# Substitutions in a minibinder against a Helicobacter tetratricopeptide repeat protein

The target was a tetratricopeptide repeat protein from Helicobacter, possibly a single domain of it.

Target sequence: TGEKYFKIANQALKRGDYHRAVAFYKRSCNLRVSVGCTSLGSMYEYSDGVDQNISKAVFYYRRGCNLRNHLACASLGSMYEDGDGVQKDLPKAIYYHRRGCHLKGGVSCGSLGFMYFNGTGVKQNYAKALSFSKYAC

Starting binder sequence: MRKLSELSPEEAKELFQELFVNYVLRFLLALEEERSKFDGELQDRAEDLLDYFKAMLARMMNGGMTGETYRKFRKAFRKHRRLLEI

The predicted pose of the binder on its target:
């Protein structure tokens, strides 16, 4: 099953068998296991035993976010908010953070909170910032 | 706690900052409690997170809560998120 492949990938990663980890995260993701997609995206973003590949990181994070993984949504939101490896795009950052926060993701809710706190991509509003930060906890 | 609609903008700003400092502190304490469960490369990642969060907490306590401080926290969290899936 896709969950079994995810566990195999985790074990391979702990052993430093990065090619095996990538292969089994990919199988897990292909079977629509969101954490498999998200983990593979992370490996490509941070070069965890593979060469960095931002295009693949975005591809797999998008799949993870579409499979309702809030960390994948937050990762895309953060990448577009900061312009890390992609062109900075605040409308896209807000879109993905709203999705992640709707999924109860603390990172996305916190990011929206700070965007309202500073007026980044939205009209500044401390009450809205506070409202989002309560969900981040 | 009062309803959000009853807070002045300055009161909402202060409460937002207090809640986020407490969030970072609780996360730091939880990570320190779980520290002994990590080994090898994962232990190195946990130590990096602990060092980063301690520095961030110190900056926040010295009046340095900013969007930049949060973005640095978020980058560290995203980089080491596997440690947080416990």
């Amino acid at each position: 099953t896709g969950e079994k492949y995810f566990k195999i990938a985790n074990q391979a990663l702990k052993r430093g068998d990065y090619h095996r980890a990538v292969a089994f995260y990919k199988r897990s993701c292909n079977l629509r296991v969101s954490v498999g997609c998200t983990s593979l995206g992370s490996m490509y973003e941070y070069s965890d035993g593979v060469d960095q590949n931002i295009s693949k990181a975005v591809f797999y994070y998008r799949r993870g976010c579409n499979l309702r993984n809030h960390l994948a949504c937050a990762s895309l939101g953060s990448m577009y908010e900061d312009g890390d490896g992609v062109q900075k795009d605040l409308p896209k950052a807000i879109y993905y953070h709203r999705r992640g926060c709707h999924l109860k993701g603390g990172v996305s809710c916190g990011s929206l909170g700070f965007m309202y706190f500073n007026g980044t991509g939205v009209k500044q509003n401390y009450a809205k910032a506070l409202s989002f930060s309560k969900y981040a906890c | 706690m009062r309803k959000l609609s009853e807070l002045s903008p300055e009161e909402a700003k202060e409460l937002f900052q207090e809640l986020f400092v407490n969030y970072v502190l609780r996360f730091l304490l939880a990570l320190e409690e779980e520290r002994s469960k990590f080994d090898g490369e994962l232990q190195d990642r946990a130590e990096d997170l602990l060092d980063y969060f301690k520095a961030m907490l110190a900056r926040m306590m010295n009046g340095g809560m900013t969007g930049e401080t949060y973005r640095k926290f978020r980058k560290a969290f995203r980089k080491h998120r596997r440690l947080l899936e416990i």

All structures and binding effects described here were computed, and none should be taken as an experimental measurement.

## 1. P9V/K13L/G67N

In the starting design, the first baseline, binder K13 lay against target F117 and Y126. P9 grazed target Y126, and G67 grazed target F114 and N118.

Against the baseline, the variant lost on predicted affinity. It could not be placed reliably on the target, so no new contacts were available to explain the loss.

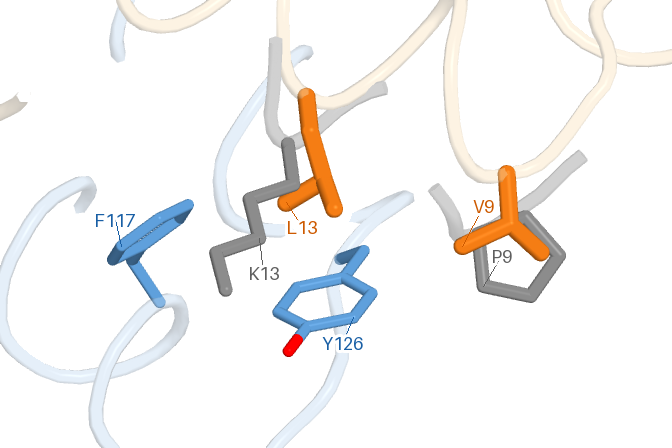
K13L and P9V near target F117 and Y126, with old side chains gray, new ones orange and target residues blue. The close-ups each come from a single predicted structure, whose polar contacts are dashed; the discussion ignores those that don't recur across predictions.

## 2. F16L/Q17F/F20R/G67Q

Binder F16 nestled among target G113, F114, F117, A129, L130 and S133. Q17 touched target F117, F20 touched target F114, and G67 sat at the edge of the interface.

These substitutions probably impaired binding, according to the model. The binding mode was uncertain, but trading two aromatic rings for a smaller leucine and a charged arginine may have suited this largely nonpolar patch poorly.

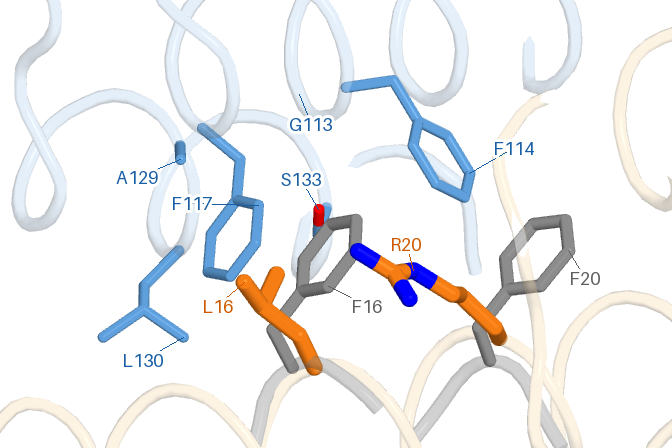
F16L and F20R with target F114, F117 and L130.

## 3. L15A/E41D/Y70I/R78Q

Binder L15 touched target L130, and E41 hydrogen-bonded to target Y18. Y70 covered target G110, S111 and F114 and hydrogen-bonded to the backbone of V107 and S111. R78 formed a salt bridge with target E45 and a hydrogen bond with Y46.

Once the substitutions were introduced, the predicted interaction weakened. No dependable complex emerged. Every replacement was smaller, and glutamine cannot form a salt bridge, so several contacts may have suffered.

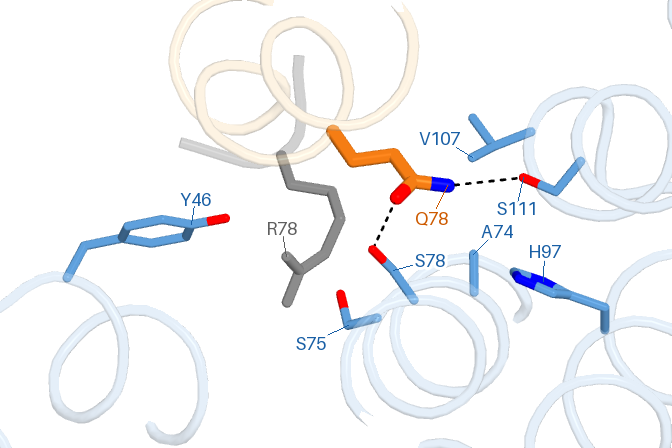
R78Q with target Y46, S75 and S78.

## 4. M1E/F16L/R74L/R82Y

Binder M1 brushed target K134, F16 occupied its nonpolar patch, and R82 paired with target D48. R74 formed salt bridges with target E81 and D82 and hydrogen bonds with S78 and S111.

The variant fell below the baseline in predicted affinity, and its placement was unresolved. Removing two arginines that faced acidic residues was a plausible cause, as was shrinking F16.

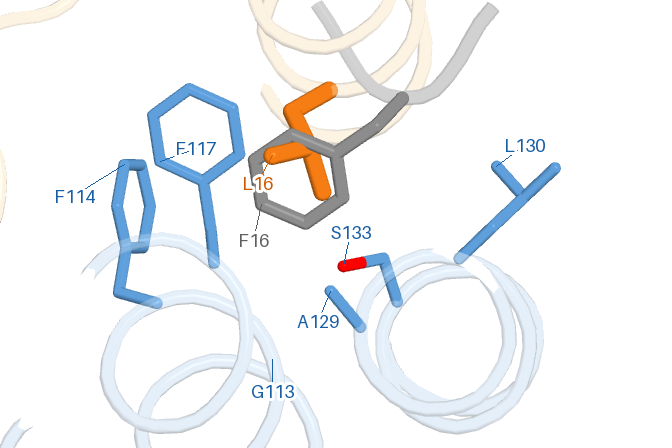
F16L with target G113, F114, F117 and L130.

## 5. K75R/F77A

On binder helix 4, K75 formed a salt bridge with target D84, and F77 rested on target V107.

K75R/F77A probably made little difference to modelled binding and was not kept. R75 preserved the salt bridge, while A77 had no lasting target contact. The ring at 77 therefore seemed dispensable, unless the arginine offset its loss.

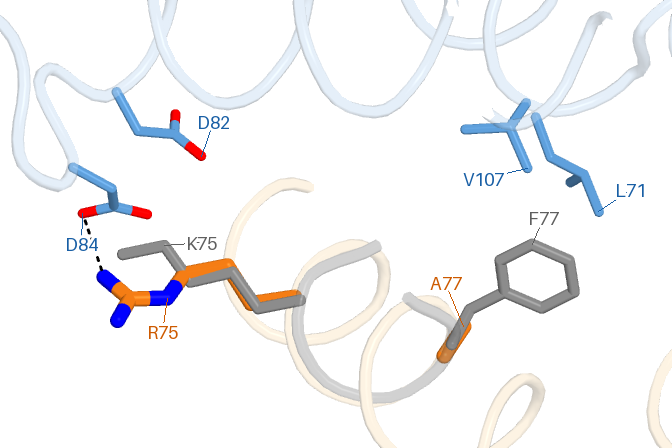
K75R and F77A with target D84 and V107.

## 6. P9N/Y70F

Binder P9, in helix 2, only skimmed target Y126. Y70, in helix 4, combined ring contacts with hydrogen bonds to the target backbone.

With both substitutions in place, the predicted interaction strengthened, and this became the baseline. N9 settled against target Y126. F70 gave up the hydrogen bonds but still covered target G110, S111 and F114, suggesting that the ring mattered more than the hydroxyl. Either substitution could have supplied the gain.

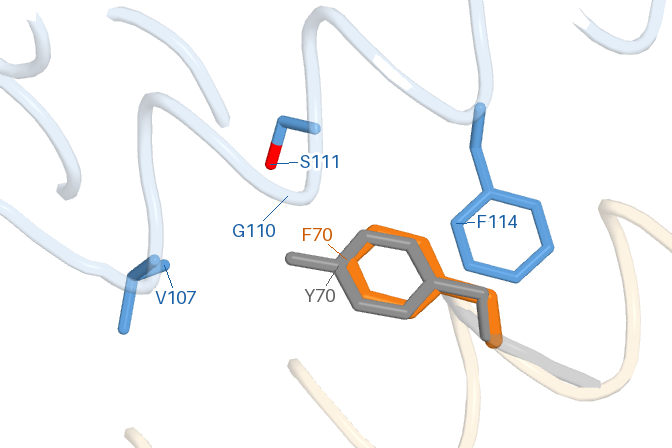
Y70F with target V107, G110, S111 and F114.

## 7. N9V/K13Y/R74Q

Binder N9 and K13 both touched target Y126, with K13 also reaching F117. R74 bridged to target E81 and D82.

Against the baseline, the variant lost heavily on predicted affinity, with no trustworthy binding mode. A shorter, neutral glutamine could not replace the salt bridges of R74, although the helix 2 substitutions may also have contributed.

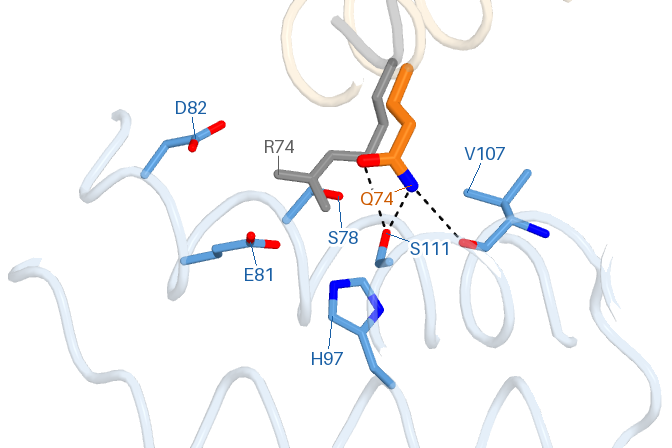
R74Q with target S78, E81, D82 and S111.

## 8. A12G/F70I/K79L/R81L

Binder A12 touched target Y126, F70 covered target G110, S111 and F114, K79 leaned on target Y46, and R81 on target L71.

In the model, this combination probably impaired binding. Both leucines kept their predecessors' partners, but G12 scarcely reached target Y126, and I70 retained only F114. Binder R74 lost its hydrogen bond to target S111, and R71 its salt bridge to target D82. A branched isoleucine may have covered the target helix less well than a flat ring.

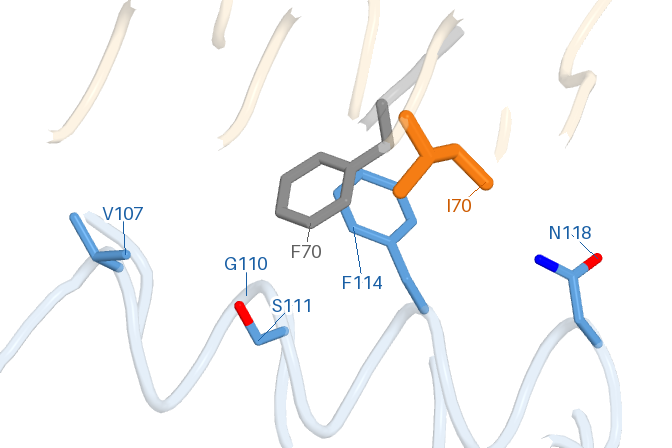
F70I with target G110, S111 and F114.

## 9. R78E/E85D

Binder R78 paired with target E45, hydrogen-bonded to Y46 and lay against S75 and S78. E85 made glancing contact with target L71.

Once R78E/E85D was introduced, the computed interaction weakened. The complex was poorly defined, but placing a negative charge opposite target E45 likely replaced attraction with repulsion.

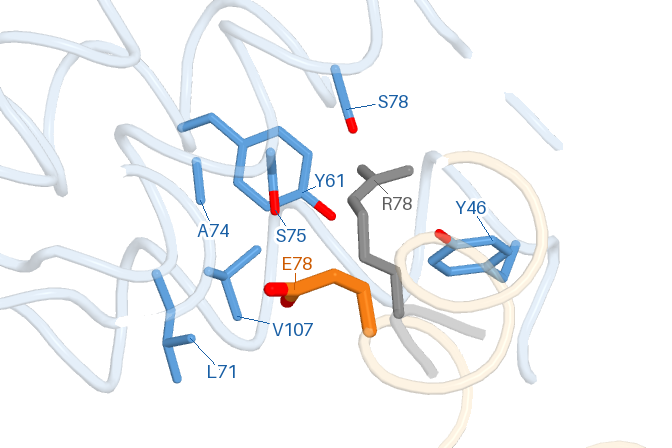
R78E with target Y46, S75 and S78.

## 10. L15F/F16Y/R78K

Binder L15 and F16 shared target L130, with F16 extending to G113, F114 and F117. R78 engaged target E45 and Y46.

The variant trailed the baseline in predicted affinity and lacked a reliable placement. Larger side chains may have crowded the helix 2 contact, or lysine may have kept arginine's charge without matching its hydrogen-bonding geometry.

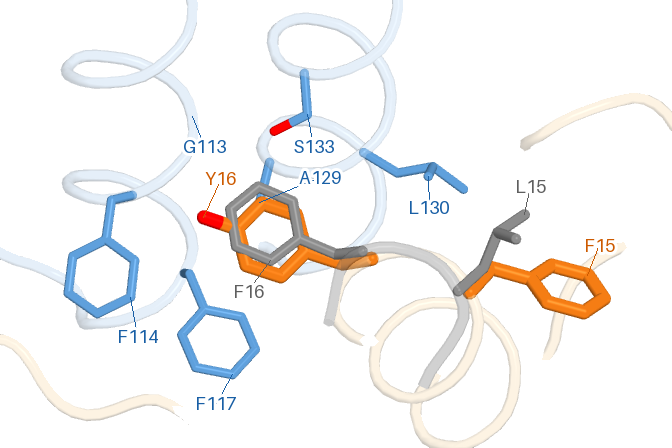
F16Y and L15F with target F114, F117 and L130.

## 11. D39S/R82I

Binder D39, in a loop, had no persistent target contact. In this baseline, R82 rested against target L13.

D39S/R82I probably improved binding in the model and became the baseline. S39 also stayed clear of the target, while I82 fitted against target T38, S42 and L71. Binder K75 gained contact with target Y46, though F70 lost target G110 and R71 lost its salt bridge. A compact hydrophobic side chain seemed to suit the uncharged site at 82, but it was not tested alone.

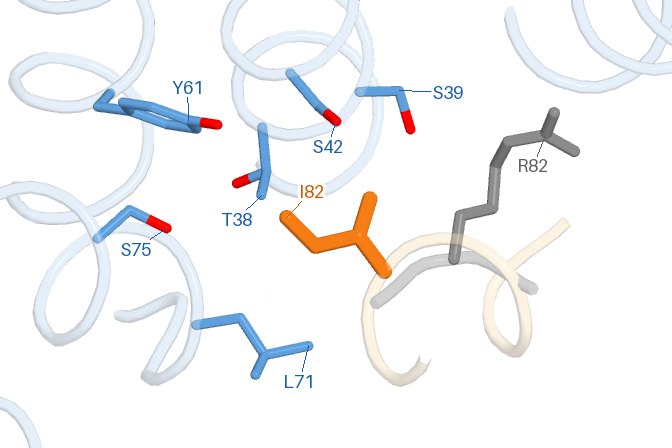
R82I with target T38, S42 and L71, with the old binder laid onto the new pose.

## 12. K13E/Q17F

Binder K13 spanned target F117 and Y126, and Q17 touched F117.

After these substitutions, the predicted interaction weakened. E13 reached only target F117, and binder F17 found no stable partner, although Y23 gained target A136. Lysine's long chain and positive charge may have suited the aromatic rings better than glutamate did.

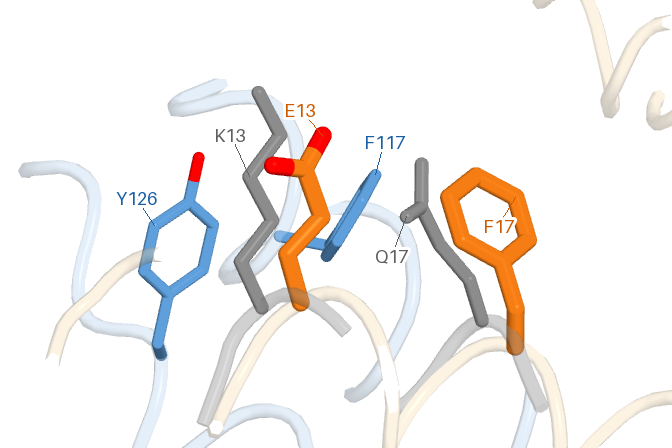
K13E and Q17F with target F117 and Y126.

## 13. A12Q/L19K/Y23L/M65L

Along binder helix 2, A12 touched target Y126, L19 grazed target L130 and S133, and Y23 met target C137. Loop residue M65 lay on target F114.

Against the baseline, the variant won on predicted affinity and replaced it. Q12 reached target A127 and L130, K19 leaned on L130, and L65 kept F114. L23 had no consistent contact, and binder L4 lost target S131. Fuller coverage of target L130 by long side chains may have helped, though no substitution was isolated.

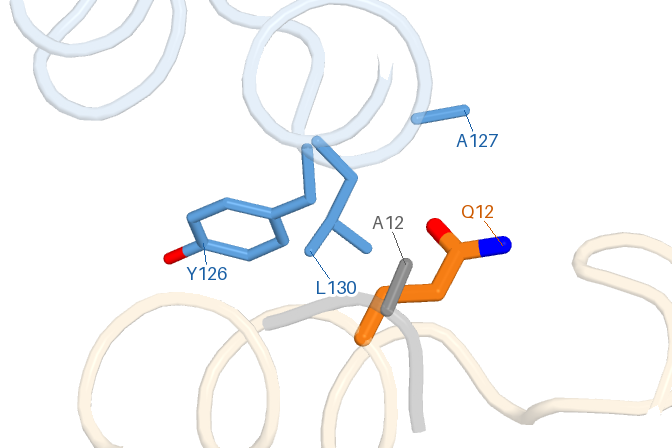
A12Q with target Y126, A127 and L130.

## 14. K75T/R78L

Binder K75 paired with target D84 and met Y46 through side-chain contact and a backbone hydrogen bond. R78 paired with target E45 and hydrogen-bonded to Y46 and S75.

The model indicated that K75T/R78L probably impaired binding. T75 only brushed target Y46, and L78 made nonpolar contact with target A74 and V107. Binder R71 regained its salt bridge to target D82 and I86 reached target K14, but these apparently did not compensate for the lost polar contacts.

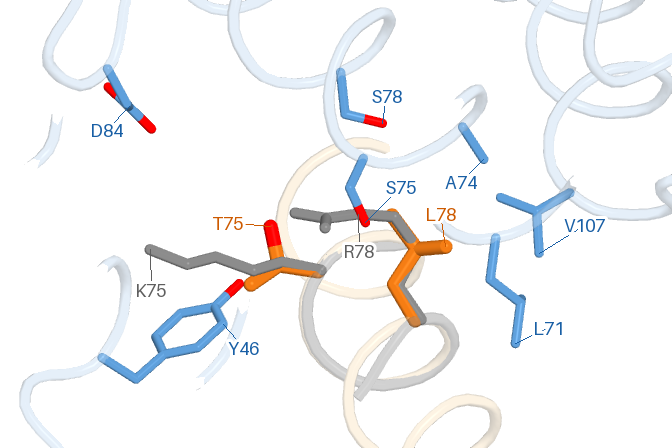
R78L and K75T with target Y46, A74, D84 and V107.

## 15. F16A/R78L

Binder F16 filled the patch between target G113, F114, F117, A129, L130 and S133, while R78 held target E45, Y46 and S75.

Once this pair was introduced, the modelled interaction weakened. A16 kept only target F117 and L130, and L78 again met target A74 and V107. Binder F20 picked up target G113, F114 and F117, perhaps partly filling the vacancy, while Q12 lost L130. Both the missing ring and the missing charge were plausible costs.

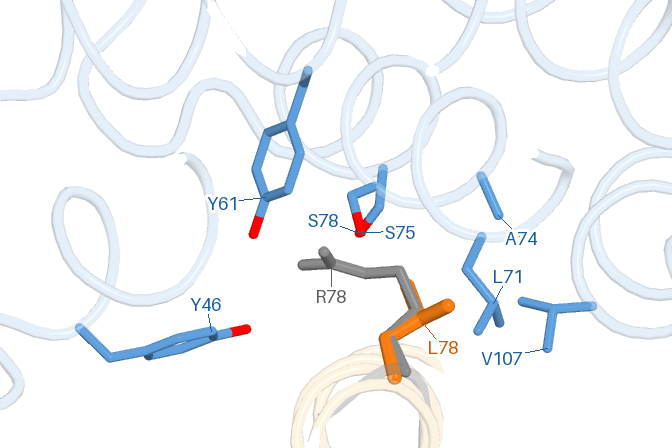
R78L with target Y46, A74, S75 and V107.

## 16. L29V/G67A/K75T

Binder L29 had no regular target contact, G67 skimmed target F114 and N118, and K75 engaged target Y46 and D84.

The variant beat the baseline on predicted affinity and was carried forward. A67 rested on target F114, V29 stayed off the target, and binder I86 gained a backbone hydrogen bond to target N10. T75 again merely grazed target Y46, so the D84 salt bridge appeared expendable, pointing to R78L as the likelier cost in variant 14. Alanine may have helped by adding a methyl contact and stabilizing helix 4.

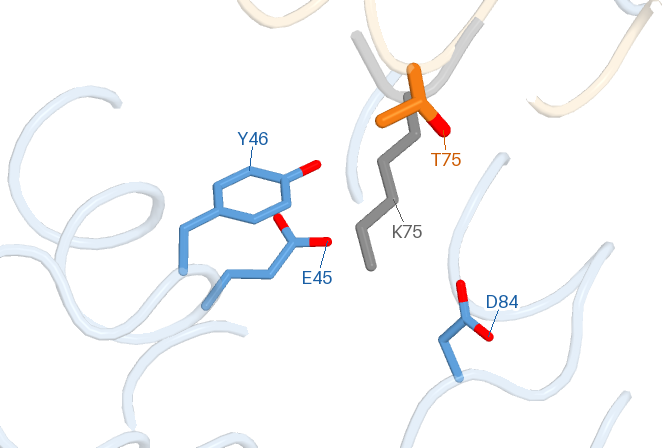
K75T with target E45, Y46 and D84.

## 17. L4V/E41T/F70K

Binder L4 touched target A127, and F70 covered target G110, S111 and F114. E41 lay against target K14 and G16, hydrogen-bonding to Y18 and, backbone to backbone, to K14.

These substitutions probably impaired binding severely, by the model's estimate, and the binder's position was uncertain. Lysine may have been a poor replacement for the ring at 70, and threonine may have been too short to reach target Y18.

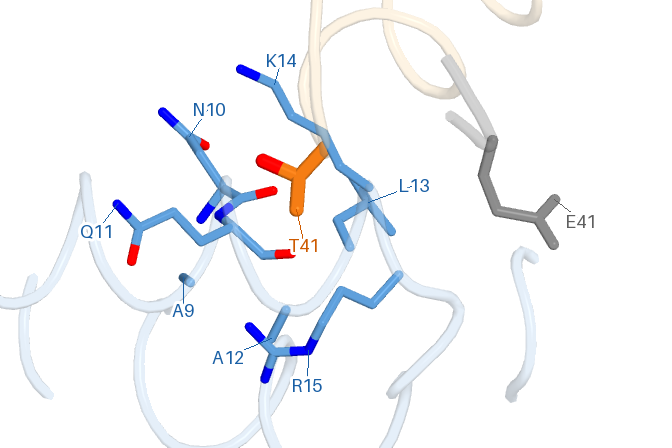
E41T near target L13, K14 and R15, with the variant laid onto the earlier design's pose.

## 18. K13M/L15M

Binder K13 lay across target F117 and Y126, and L15 touched target L130.

With the two methionines introduced, the predicted interaction weakened sharply. Both kept the same partners, while binder F70 lost target G110 and R45 gained a hydrogen bond to target Y18. These small shifts did not explain so large a loss.

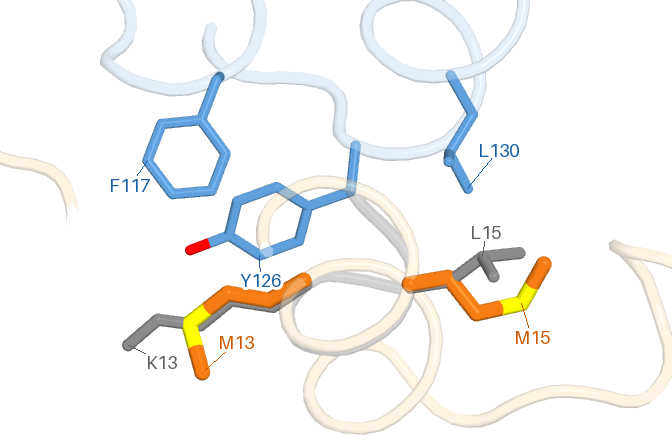
K13M and L15M with target F117, Y126 and L130.

## 19. F16A/R81E/I86V

Binder F16 occupied the patch around target F114 and L130. R81 touched target L71 and hydrogen-bonded to the backbone of C137, while I86 held target N10.

The variant fell far below the baseline in predicted affinity. A16 again kept only target F117 and L130, with binder F20 taking up G113 and F114. E81 retained target L71 but lost the hydrogen bond, whereas V86 kept target N10 and added L13. The losses at 16 and 81 were the likelier causes.

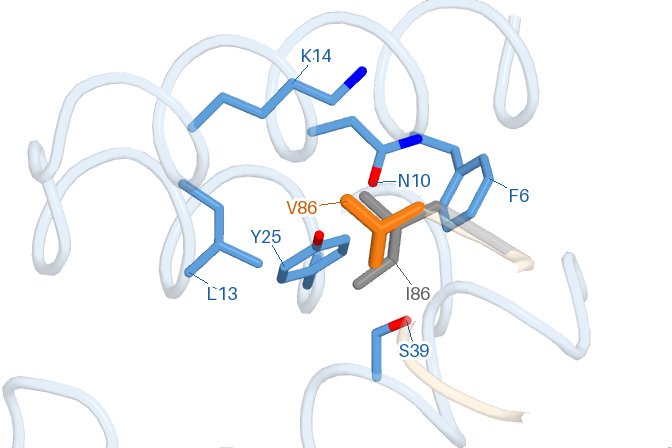
I86V with target N10, L13 and K14.

## What the predictions favor

The best design was variant 16, carrying P9N/A12Q/L19K/Y23L/L29V/D39S/M65L/G67A/Y70F/K75T/R82I. Its interface was modelled with confidence, and it was predicted to bind far better than the starting design.

Final binder sequence: MRKLSELSNEEQKELFQEKFVNLVLRFLVALEEERSKFSGELQDRAEDLLDYFKAMLARMMNGGLTAETFRKFRTAFRKHRILLEI

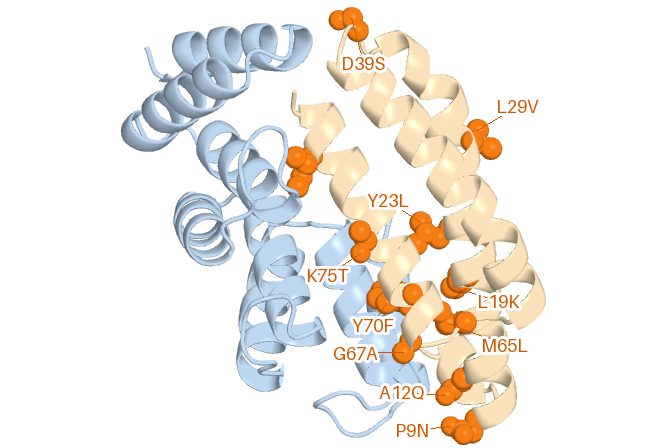
The final complex, with the target pale blue, the binder pale orange and side chains that differ from the start shown as orange spheres.

Because substitutions always came in groups, preferences at single positions remained inferences. On the target's nonpolar face, around F114, F117, Y126 and L130, the predictions favored phenylalanine at binder 16 and 70, lysine at 13 and leucine at 15. Winning variants supplemented these with N9, Q12, K19 and a small alanine at 67.

On the target's polar face, the predictions favored arginine at binder 74, opposite E81 and D82, and at 78, opposite E45 and Y46. They also favored isoleucine at 82, against target T38, S42 and L71, and keeping binder E41 and R81 with their hydrogen bonds.

Binder positions 75 and 77 appeared tolerant. The changes to avoid were shrinking or enlarging F16, removing the ring at 70, and replacing K13, L15, R74 or R78. Every variant containing one lost predicted affinity, even when the replacement looked conservative.